# Editing a nanobody against the sorting nexin-4 PX domain

The target is the PX domain of sorting nexin-4 from Komagataella pastoris.

Target sequence: VYIRSKVSQPLKESDGQNFYISYLIETETNEPGLAKTKLKVRRRFSDSNFLYNCLANDFPTSIIPPLPNKQRLEYIKGDRFGEYFTTKRSIALNNFLNRISKHPLLKQAKIYHIFLEDSVNW

Starting nanobody, numbered sequentially rather than by an antibody scheme: QVQLQESGGGLVQAGGSLRLSCAASERTSSIYLTGWFRQGPGKEREFAAAIYEIGGPTYYADSVKGRFTISRDNDKNTVYLQMNSLKPDDTAVYYCAASLRISPSRATRPSHYDYWGQGTQVTVSS

Folding the sequences together gives this model.
């Protein structure tokens, strides 16, 4: 049983008021809790922060794989859409998701499966 | 469609407690977030508390933090708001609301909730 995710293709998008970066997340899996063996969604980095918080709340005795916290010293006003920033976040998100997939308890979390699968209600 | 019914409101003296209940007509996989909002006399509807259906953090308005506790009983499809140390300023109609969307940064916004109950009156006398 496996879950393998690849994060790529940062894309600048708008929610009508603000611009943000979304990332393509493609997942290949044979995990029985997921509806398909190949999954495709777009997520913002803040969606992964939410996933982290859900896992931390639901699994308080587990060590949750880290994500970079908020702004690091390298934040530069106006450059949060640049290739350096988006590449760094793509890598961090990729590592985060694939570390969850190897954790015996976290890989079964419902919110993690919804994160990978649901494009309609996220 | 989801129907929400609040109960547990009433009249209580300052310092007292009440527990509000919000029962959903049925549990569905499409509800991700349940919240409580309140509207005092002559005021705008304001956020009080919210809880996610499956795991995740709970949220509280600063005005109620430490006094109110939101909880969920999955077997009964019911969300509770335990209100302790009530003050006259807590007097309001309390509304239960449910969201069909995961809205991580928007749990406190009424516009992000898709279904609303009819409200239950809470009156705190001095």
């Amino acid at each position: 049983v496996y879950i393998r995710s690849k994060v790529s293709q940062p894309l600048k998008e708008s929610d009508g008021q603000n611009f943000y970066i979304s990332y393509l997340i493609e997942t290949e899996t044979n995990e029985p809790g997921l509806a398909k063996t190949k999954l495709k969604v777009r997520r913002r980095f803040s969606d992964s922060n939410f996933l982290y918080n859900c896992l931390a709340n639901d699994f308080p005795t587990s060590i949750i794989p880290p994500l970079p916290n908020k702004q690091r010293l390298e934040y530069i006003k106006g450059d949060r859409f640049g290739e350096y920033f988006t590449t760094k976040r793509s890598i961090a998100l990729n590592n985060f998701l694939n570390r969850i997939s190897k954790h015996p308890l976290l890989k079964q979390a419902k919110i993690y499966h919804i994160f990978l699968e649901d494009s309609v209600n996220w | 469609q989801v129907q929400l019914q609040e109960s547990g409101g009433g009249l209580v003296q300052a310092g007292g407690s009440l527990r509000l209940s919000c029962a959903a007509s049925e549990r569905t996989s499409s509800i991700y977030l349940t919240g409580w909002f309140r509207q005092g006399p002559g005021k705008e509807r304001e956020f009080a508390a919210a809880i996610y259906e499956i795991g995740g953090p709970t949220y509280y308005a600063d005005s109620v933090k430490g006094r109110f506790t939101i909880s969920r009983d999955n077997d009964k499809n019911t969300v509770y708001l335990q209100m302790n140390s009530l003050k006259p300023d807590d007097t309001a109609v309390y509304y239960c609301a449910a969201s069909l969307r995961i809205s991580p940064s928007r749990a406190t916004r009424p516009s992000h909730y898709d279904y609303w109950g009819q409200g239950t009156q809470v009156t705190v006398s001095s």

Every structure and outcome below is a computed prediction, with no measurement behind it.

## Step 1: L100->T

Q: Is L100->T predicted to favour binding or disfavour it?

A: Neither, it seems. Binder L100, in CDR3, only grazes target N121, and threonine does the same. Trading a greasy side chain for a smaller, polar one probably matters little with so little contact at stake. The starting design remains the parent sequence, the best so far and the basis for the next edit.

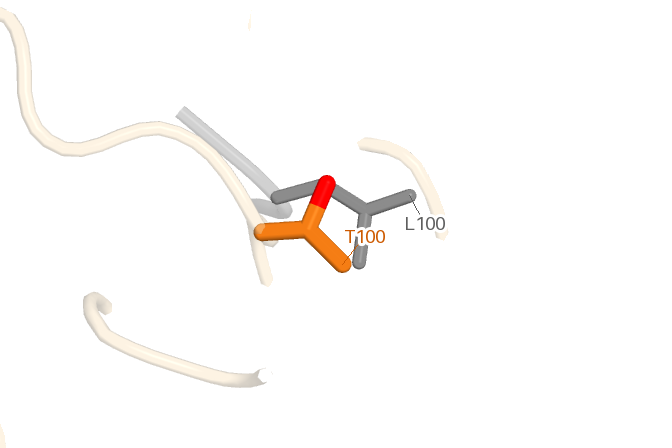
L100->T, with the old side chain gray and the new one orange; target residues, otherwise blue, are too distant to appear. Throughout, dashed lines are the polar contacts of just the one model drawn; the text counts only contacts that most of the models share.

## Step 2: P57->Y + R101->N

Q: In what direction, if any, would P57->Y + R101->N move predicted binding?

A: Downward. In the parent sequence, P57 in CDR2 rests against F50 on a target helix, while R101 in CDR3 brushes target N121. The variant cannot be placed reliably on the target, so its contacts are unknown. Tyrosine may be too bulky here, but either edit could be responsible, and both are dropped.

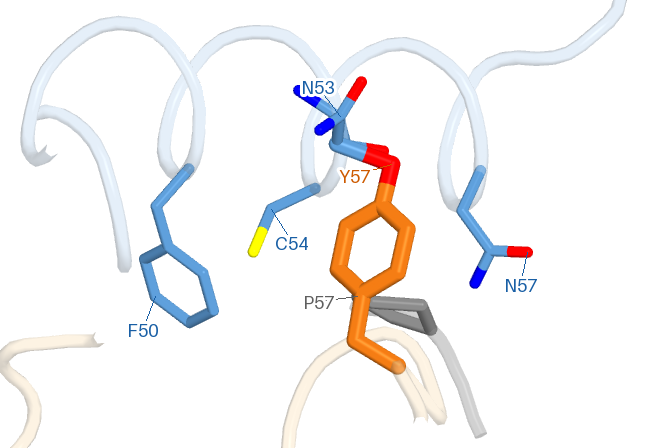
P57->Y beside target F50, N53, C54 and N57.

## Step 3: L100->G

Q: Would L100->G be a setback for this binder?

A: No, the prediction is more like standing still. Glycine keeps the faint contact with target N121, and elsewhere binder Y32 gains a contact with target I114. Removing the side chain has no clear cost, which suggests that the leucine contributes little. The parent sequence is unchanged.

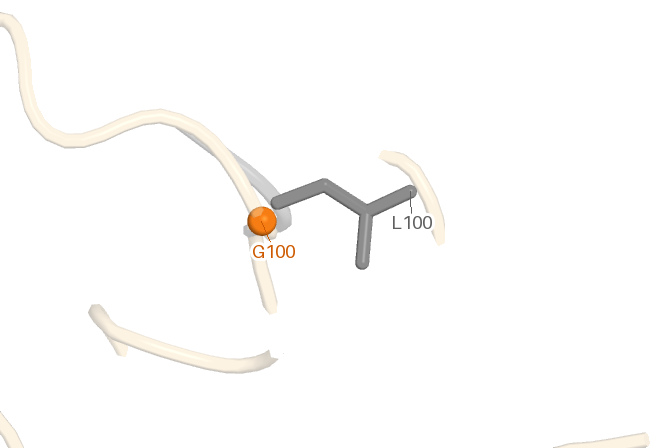
L100->G, with no target residue near enough to show.

## Step 4: G56->S + R101->L

Q: If the G56->S + R101->L variant were made, would it lose grip on the target?

A: Yes, its grip is expected to loosen. The backbone of binder G56, in CDR2, hydrogen-bonds to target N57 and D58, and binder R101 lightly meets target N121. No dependable arrangement emerges after the edits. Serine could restrict the loop's shape, and leucine removes a charge, but their effects cannot be separated. Neither is kept.

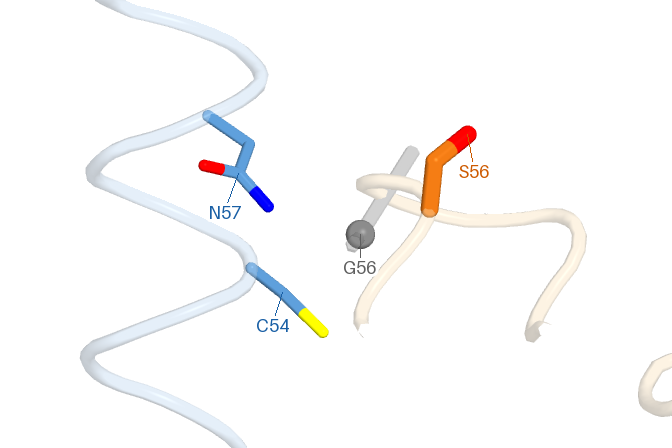
G56->S beside target C54 and N57.

## Step 5: I54->P

Q: Is the I54->P variant predicted to be the better binder here?

A: No, it is predicted to be comparable. Binder I54, in CDR2, skims target D58 and K110. Proline settles against target I111, and neighbouring binder G55 gains a backbone hydrogen bond to target N57. These new contacts bring no clear advantage, so the parent sequence keeps isoleucine.

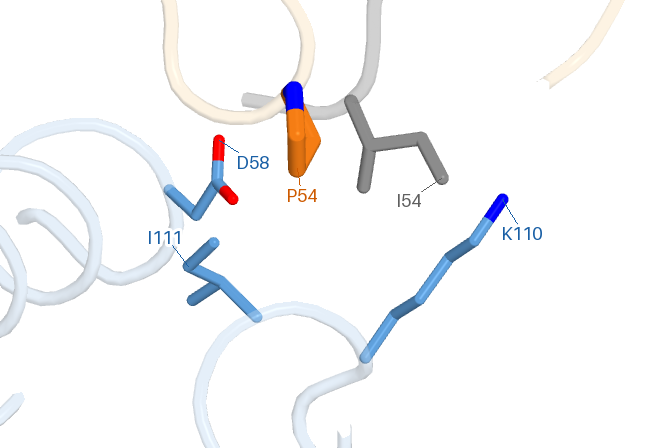
I54->P beside target D58, K110 and I111.

## Step 6: Y52->K

Q: Does Y52->K favour modelled binding or disfavour it?

A: It disfavours it. Binder Y52, in CDR2, lies against target F50, whereas the lysine variant finds no convincing position on the target. A flexible, charged chain is probably a poor substitute for a flat aromatic ring beside phenylalanine. Tyrosine stays.

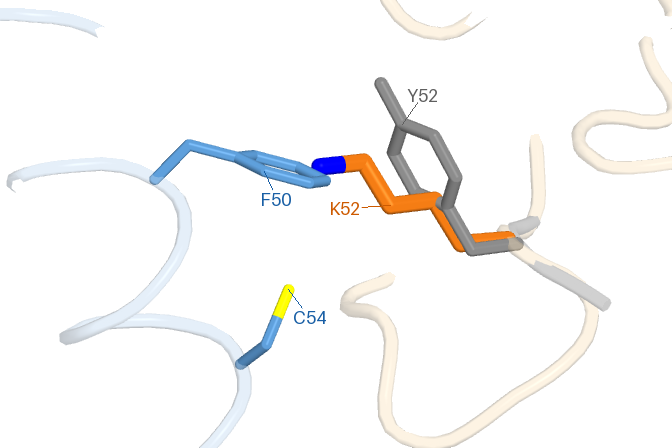
Y52->K laid onto the earlier design's pose, beside target F50 and C54.

## Step 7: P57->I

Q: In what direction, if any, would P57->I move predicted binding?

A: Upward, by a large margin. Where the binder's proline meets only target F50, isoleucine reaches F50, N53 and C54. Its branched, nonpolar side chain plausibly covers this face of the helix more fully, and replacing proline also frees the backbone.

Other contacts shift too. The backbone hydrogen bond to target N57 passes from binder G56 to G55, and binder R109 in CDR3 gains a salt bridge with D15 on a target loop. The benefit may therefore include a better seating of the whole nanobody. This variant becomes the parent sequence.

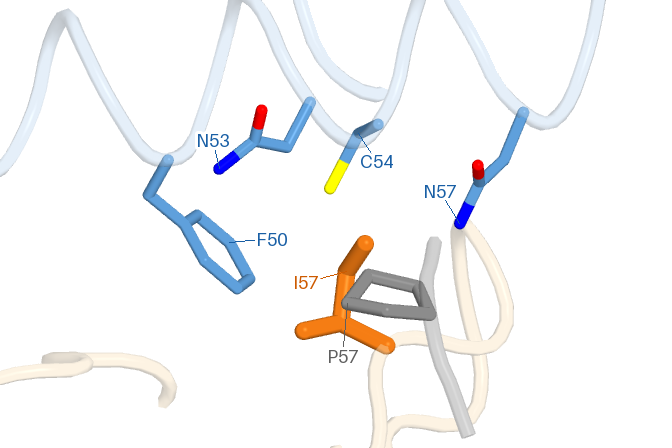
P57->I beside target F50, N53, C54 and N57.

## Step 8: Y59->T

Q: Would Y59->T set this binder back?

A: No, predicted binding holds about level. Binder Y59, in CDR2, makes only glancing contact with target F50, and threonine has no consistent partner on the target. This ring appears dispensable, but replacing it gains nothing, so the edit is not kept.

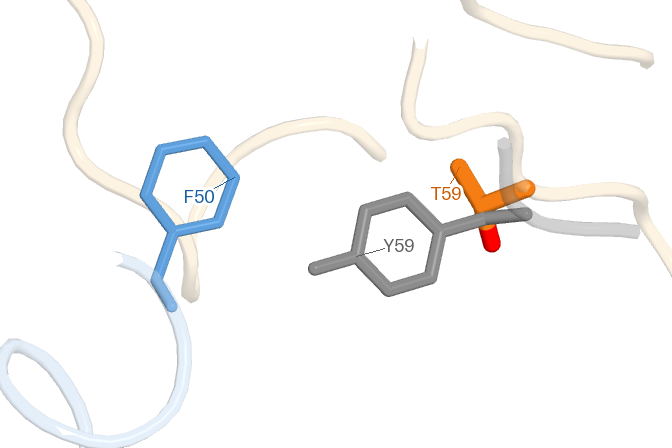
Y59->T beside target F50.

## Step 9: L100->P

Q: If the L100->P variant were made, would its hold on the target weaken?

A: No, its computed hold stays about the same. Proline grazes target N121 as leucine does. Binder I102 loses its contact with target F50, and the salt bridge from binder R109 to target D15 disappears, hinting that neither contact is indispensable. The parent sequence stays as it is.

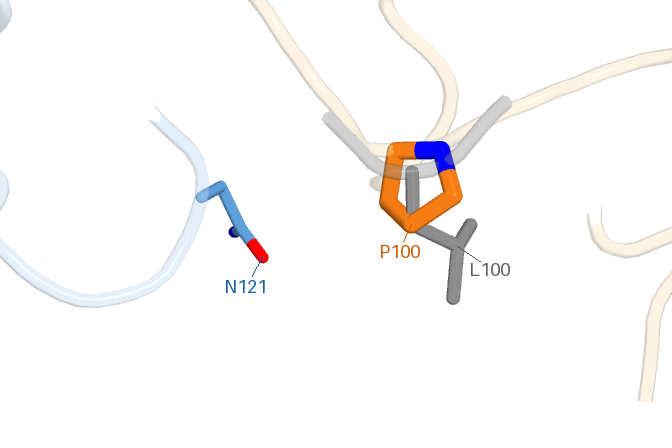
L100->P beside target N121.

## Step 10: Y52->R

Q: Is the Y52->R variant predicted to bind better than the parent sequence?

A: No, it is predicted to be far worse. The binder's tyrosine leans on target F50, and with arginine there is no trustworthy model of the complex. Both lysine and arginine fare poorly here, which suggests that this nonpolar patch is ill suited to a long, positively charged side chain. The edit is discarded.

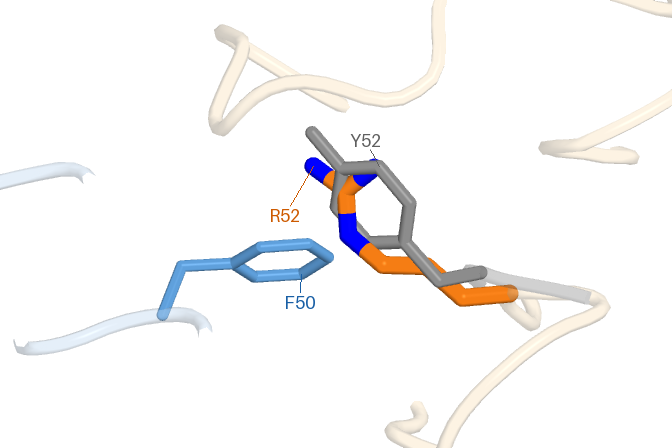
Y52->R beside target F50.

## Step 11: Y32->G + Y59->Q

Q: Is Y32->G + Y59->Q expected to favour binding or disfavour it?

A: To disfavour it. In the current parent sequence, Y32 in CDR1 sits against target I114 and N121, and Y59 brushes target F50. Neither replacement keeps a lasting contact. Since step 8 tolerates losing the ring at binder position 59, stripping position 32 is the likelier cause, though neither edit is tested alone. Both are dropped.

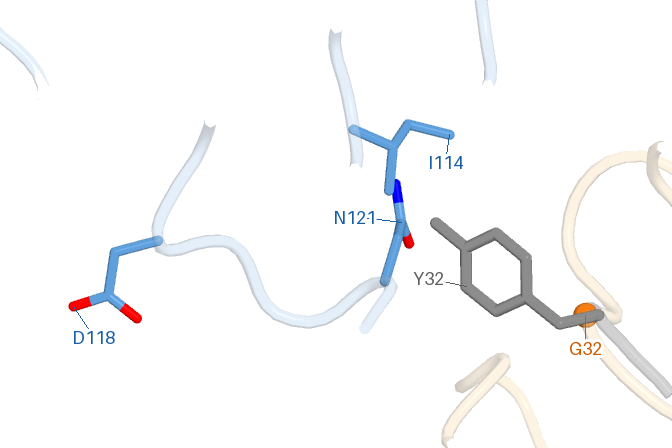
Y32->G beside target I114, D118 and N121.

## Step 12: I57->L + P104->Y

Q: Which way, if any, would I57->L + P104->Y shift predicted binding?

A: Steeply downward. Leucine keeps isoleucine's contacts with target F50, N53 and C54 and adds N57. In CDR3, tyrosine meets target F50 as proline does, while binder R109 loses its salt bridge to target D15.

That bridge also vanishes in step 9 without clear harm, so the contacts do not explain the drop. Leucine's different branching or the loss of proline's rigidity could impair the fit. Neither edit is carried forward.

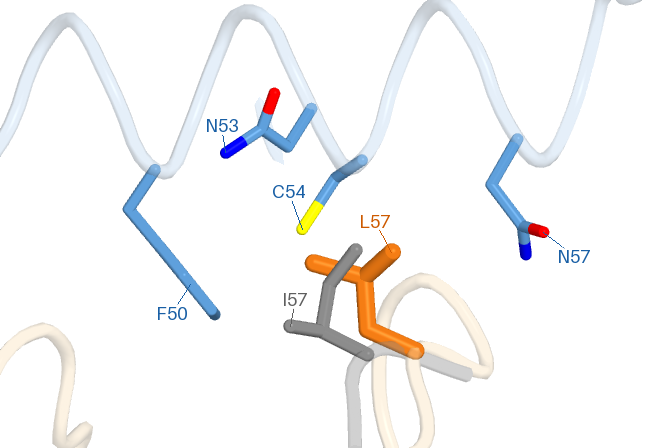
I57->L beside target F50, N53, C54 and N57.

## Step 13: I54->T + Y59->V

Q: Would I54->T + Y59->V be a move backward for this binder?

A: Probably: predicted binding worsens, with some doubt. In this parent sequence, I54 nestles against target K110 and I111, while threonine meets target C54 and I111. Valine gives up binder Y59's light touch on target F50. A smaller, polar residue may suit target I111 less well, but the paired edit leaves the cause open. The parent sequence stands.

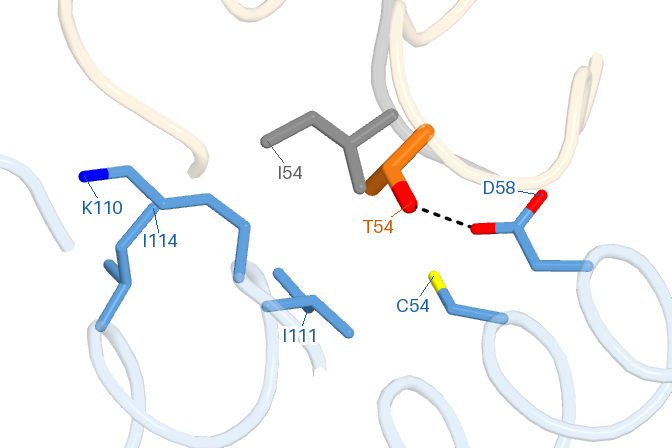
I54->T beside target C54, D58, K110, I111 and I114.

## Step 14: I54->W + I102->Y

Q: If the I54->W + I102->Y variant were made, would it lose grip on the target?

A: Yes, its predicted grip loosens greatly. Binder I54 contacts target K110 and I111. Binder I102, in CDR3, lies against target F50 and W122 and shares a backbone-to-backbone hydrogen bond with target N121. With both isoleucines replaced, the binder has no reliable placement. Large aromatic rings may crowd one site or both, and the edits are set aside.

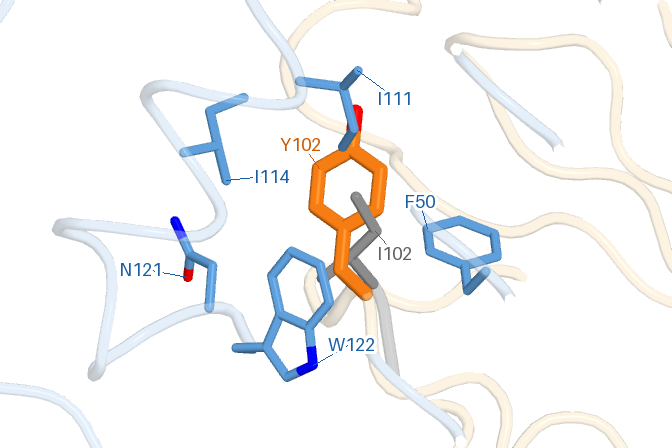
I102->Y beside target F50, I111, I114, N121 and W122.

## Step 15: Y52->F

Q: Is the Y52->F variant predicted to be the better binder here?

A: No, the two are predicted to be about equal. Phenylalanine rests on target F50 just as tyrosine does. Together with the lysine and arginine results, this suggests that the ring matters at binder position 52 and the hydroxyl is optional. The parent sequence retains tyrosine.

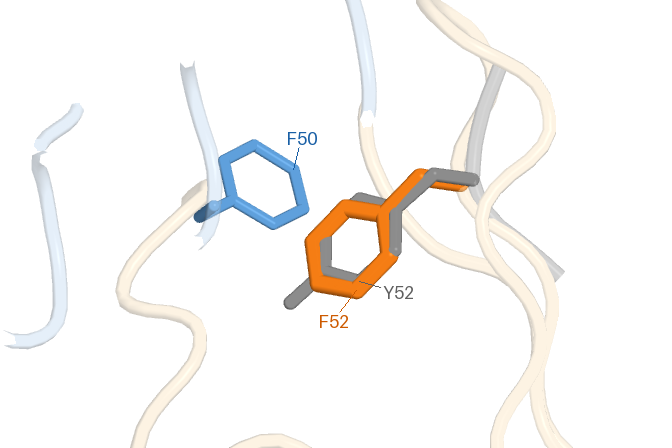
Y52->F beside target F50.

## Step 16: G56->A + L100->T

Q: Does G56->A + L100->T favour computed binding or disfavour it?

A: It favours it. Binder G56 by now only skims target N57, and alanine has no persistent target contact. Threonine, like leucine, grazes target N121, so the contacts do not account for the gain.

Alanine might steady CDR2 by limiting backbone freedom. L100->T alone is neutral in step 1, but on a different parent sequence, so the credit belongs to the pair. Both edits join P57->I in the new parent sequence.

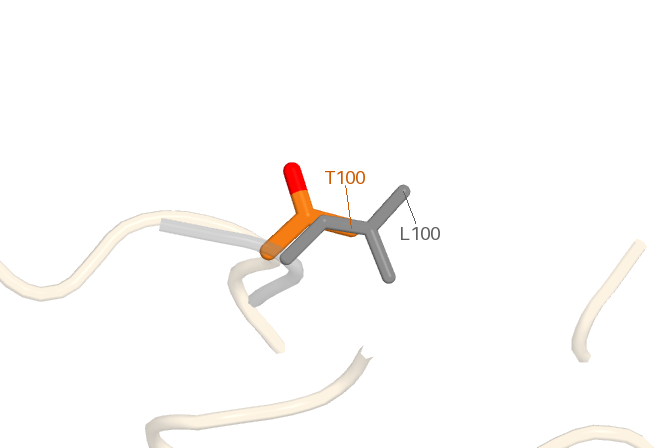
L100->T, with no target residue within drawing range.

## Step 17: Y32->R

Q: In what direction, if any, would Y32->R move predicted binding?

A: Upward. Binder Y32 rests against target N121, whereas arginine lies close to target K110. Two positive charges would ordinarily repel, so this contact does not explain the improvement. Acidic target D118 is in the vicinity and might offer some attraction, although no salt bridge to it is established. The edit is kept.

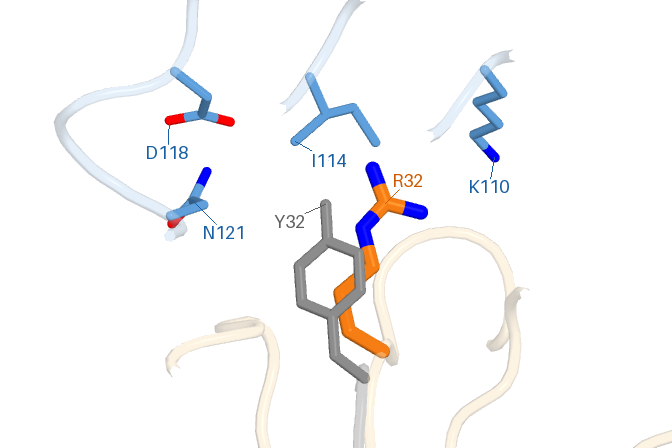
Y32->R beside target K110, I114, D118 and N121.

## The resulting design

The best design overall carries Y32->R + G56->A + P57->I + L100->T. It is predicted to bind far better than the starting nanobody, with moderate confidence in the modelled interface.

Final sequence: QVQLQESGGGLVQAGGSLRLSCAASERTSSIRLTGWFRQGPGKEREFAAAIYEIGAITYYADSVKGRFTISRDNDKNTVYLQMNSLKPDDTAVYYCAASTRISPSRATRPSHYDYWGQGTQVTVSS

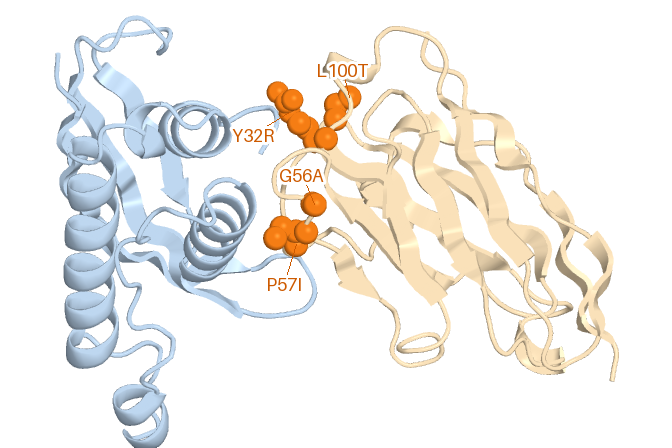
The whole final complex, with the target pale blue, the binder pale orange and the side chains that differ from the start as orange spheres.

## What this target wants from a binder

The predictions favour a nonpolar cluster around target F50, supplied by binder positions 52, 57, 102 and 104. Position 52 does best with an aromatic ring, either tyrosine or phenylalanine. Position 57 favours isoleucine, which extends the contact to target N53 and C54. Binder I102 and P104 also meet target W122, and binder I54 covers target K110 and I111. These compact, nonpolar residues are worth retaining, although positions 102 and 104 are never edited alone.

Polar contacts surround the cluster in the final model. Binder G55 hydrogen-bonds to target N57, binder I102 to the backbone of target N121, and binder S103 to the backbone of target W122. Binder R101 rests against target N121, while binder R109 forms a hydrogen bond and a salt bridge with target D15.

At the binder's periphery, the predictions favour arginine at 32 and alanine at 56 paired with threonine at 100, for reasons the contacts leave unclear. Position 100 accepts varied residues, and position 59 can lose its ring.

They argue against lysine or arginine at binder position 52. Less directly, because the evidence comes from paired edits, they discourage bulky aromatics at 54, 57, 102 and 104, glycine at 32, and replacing R101. Even leucine for isoleucine at 57 cannot be assumed harmless.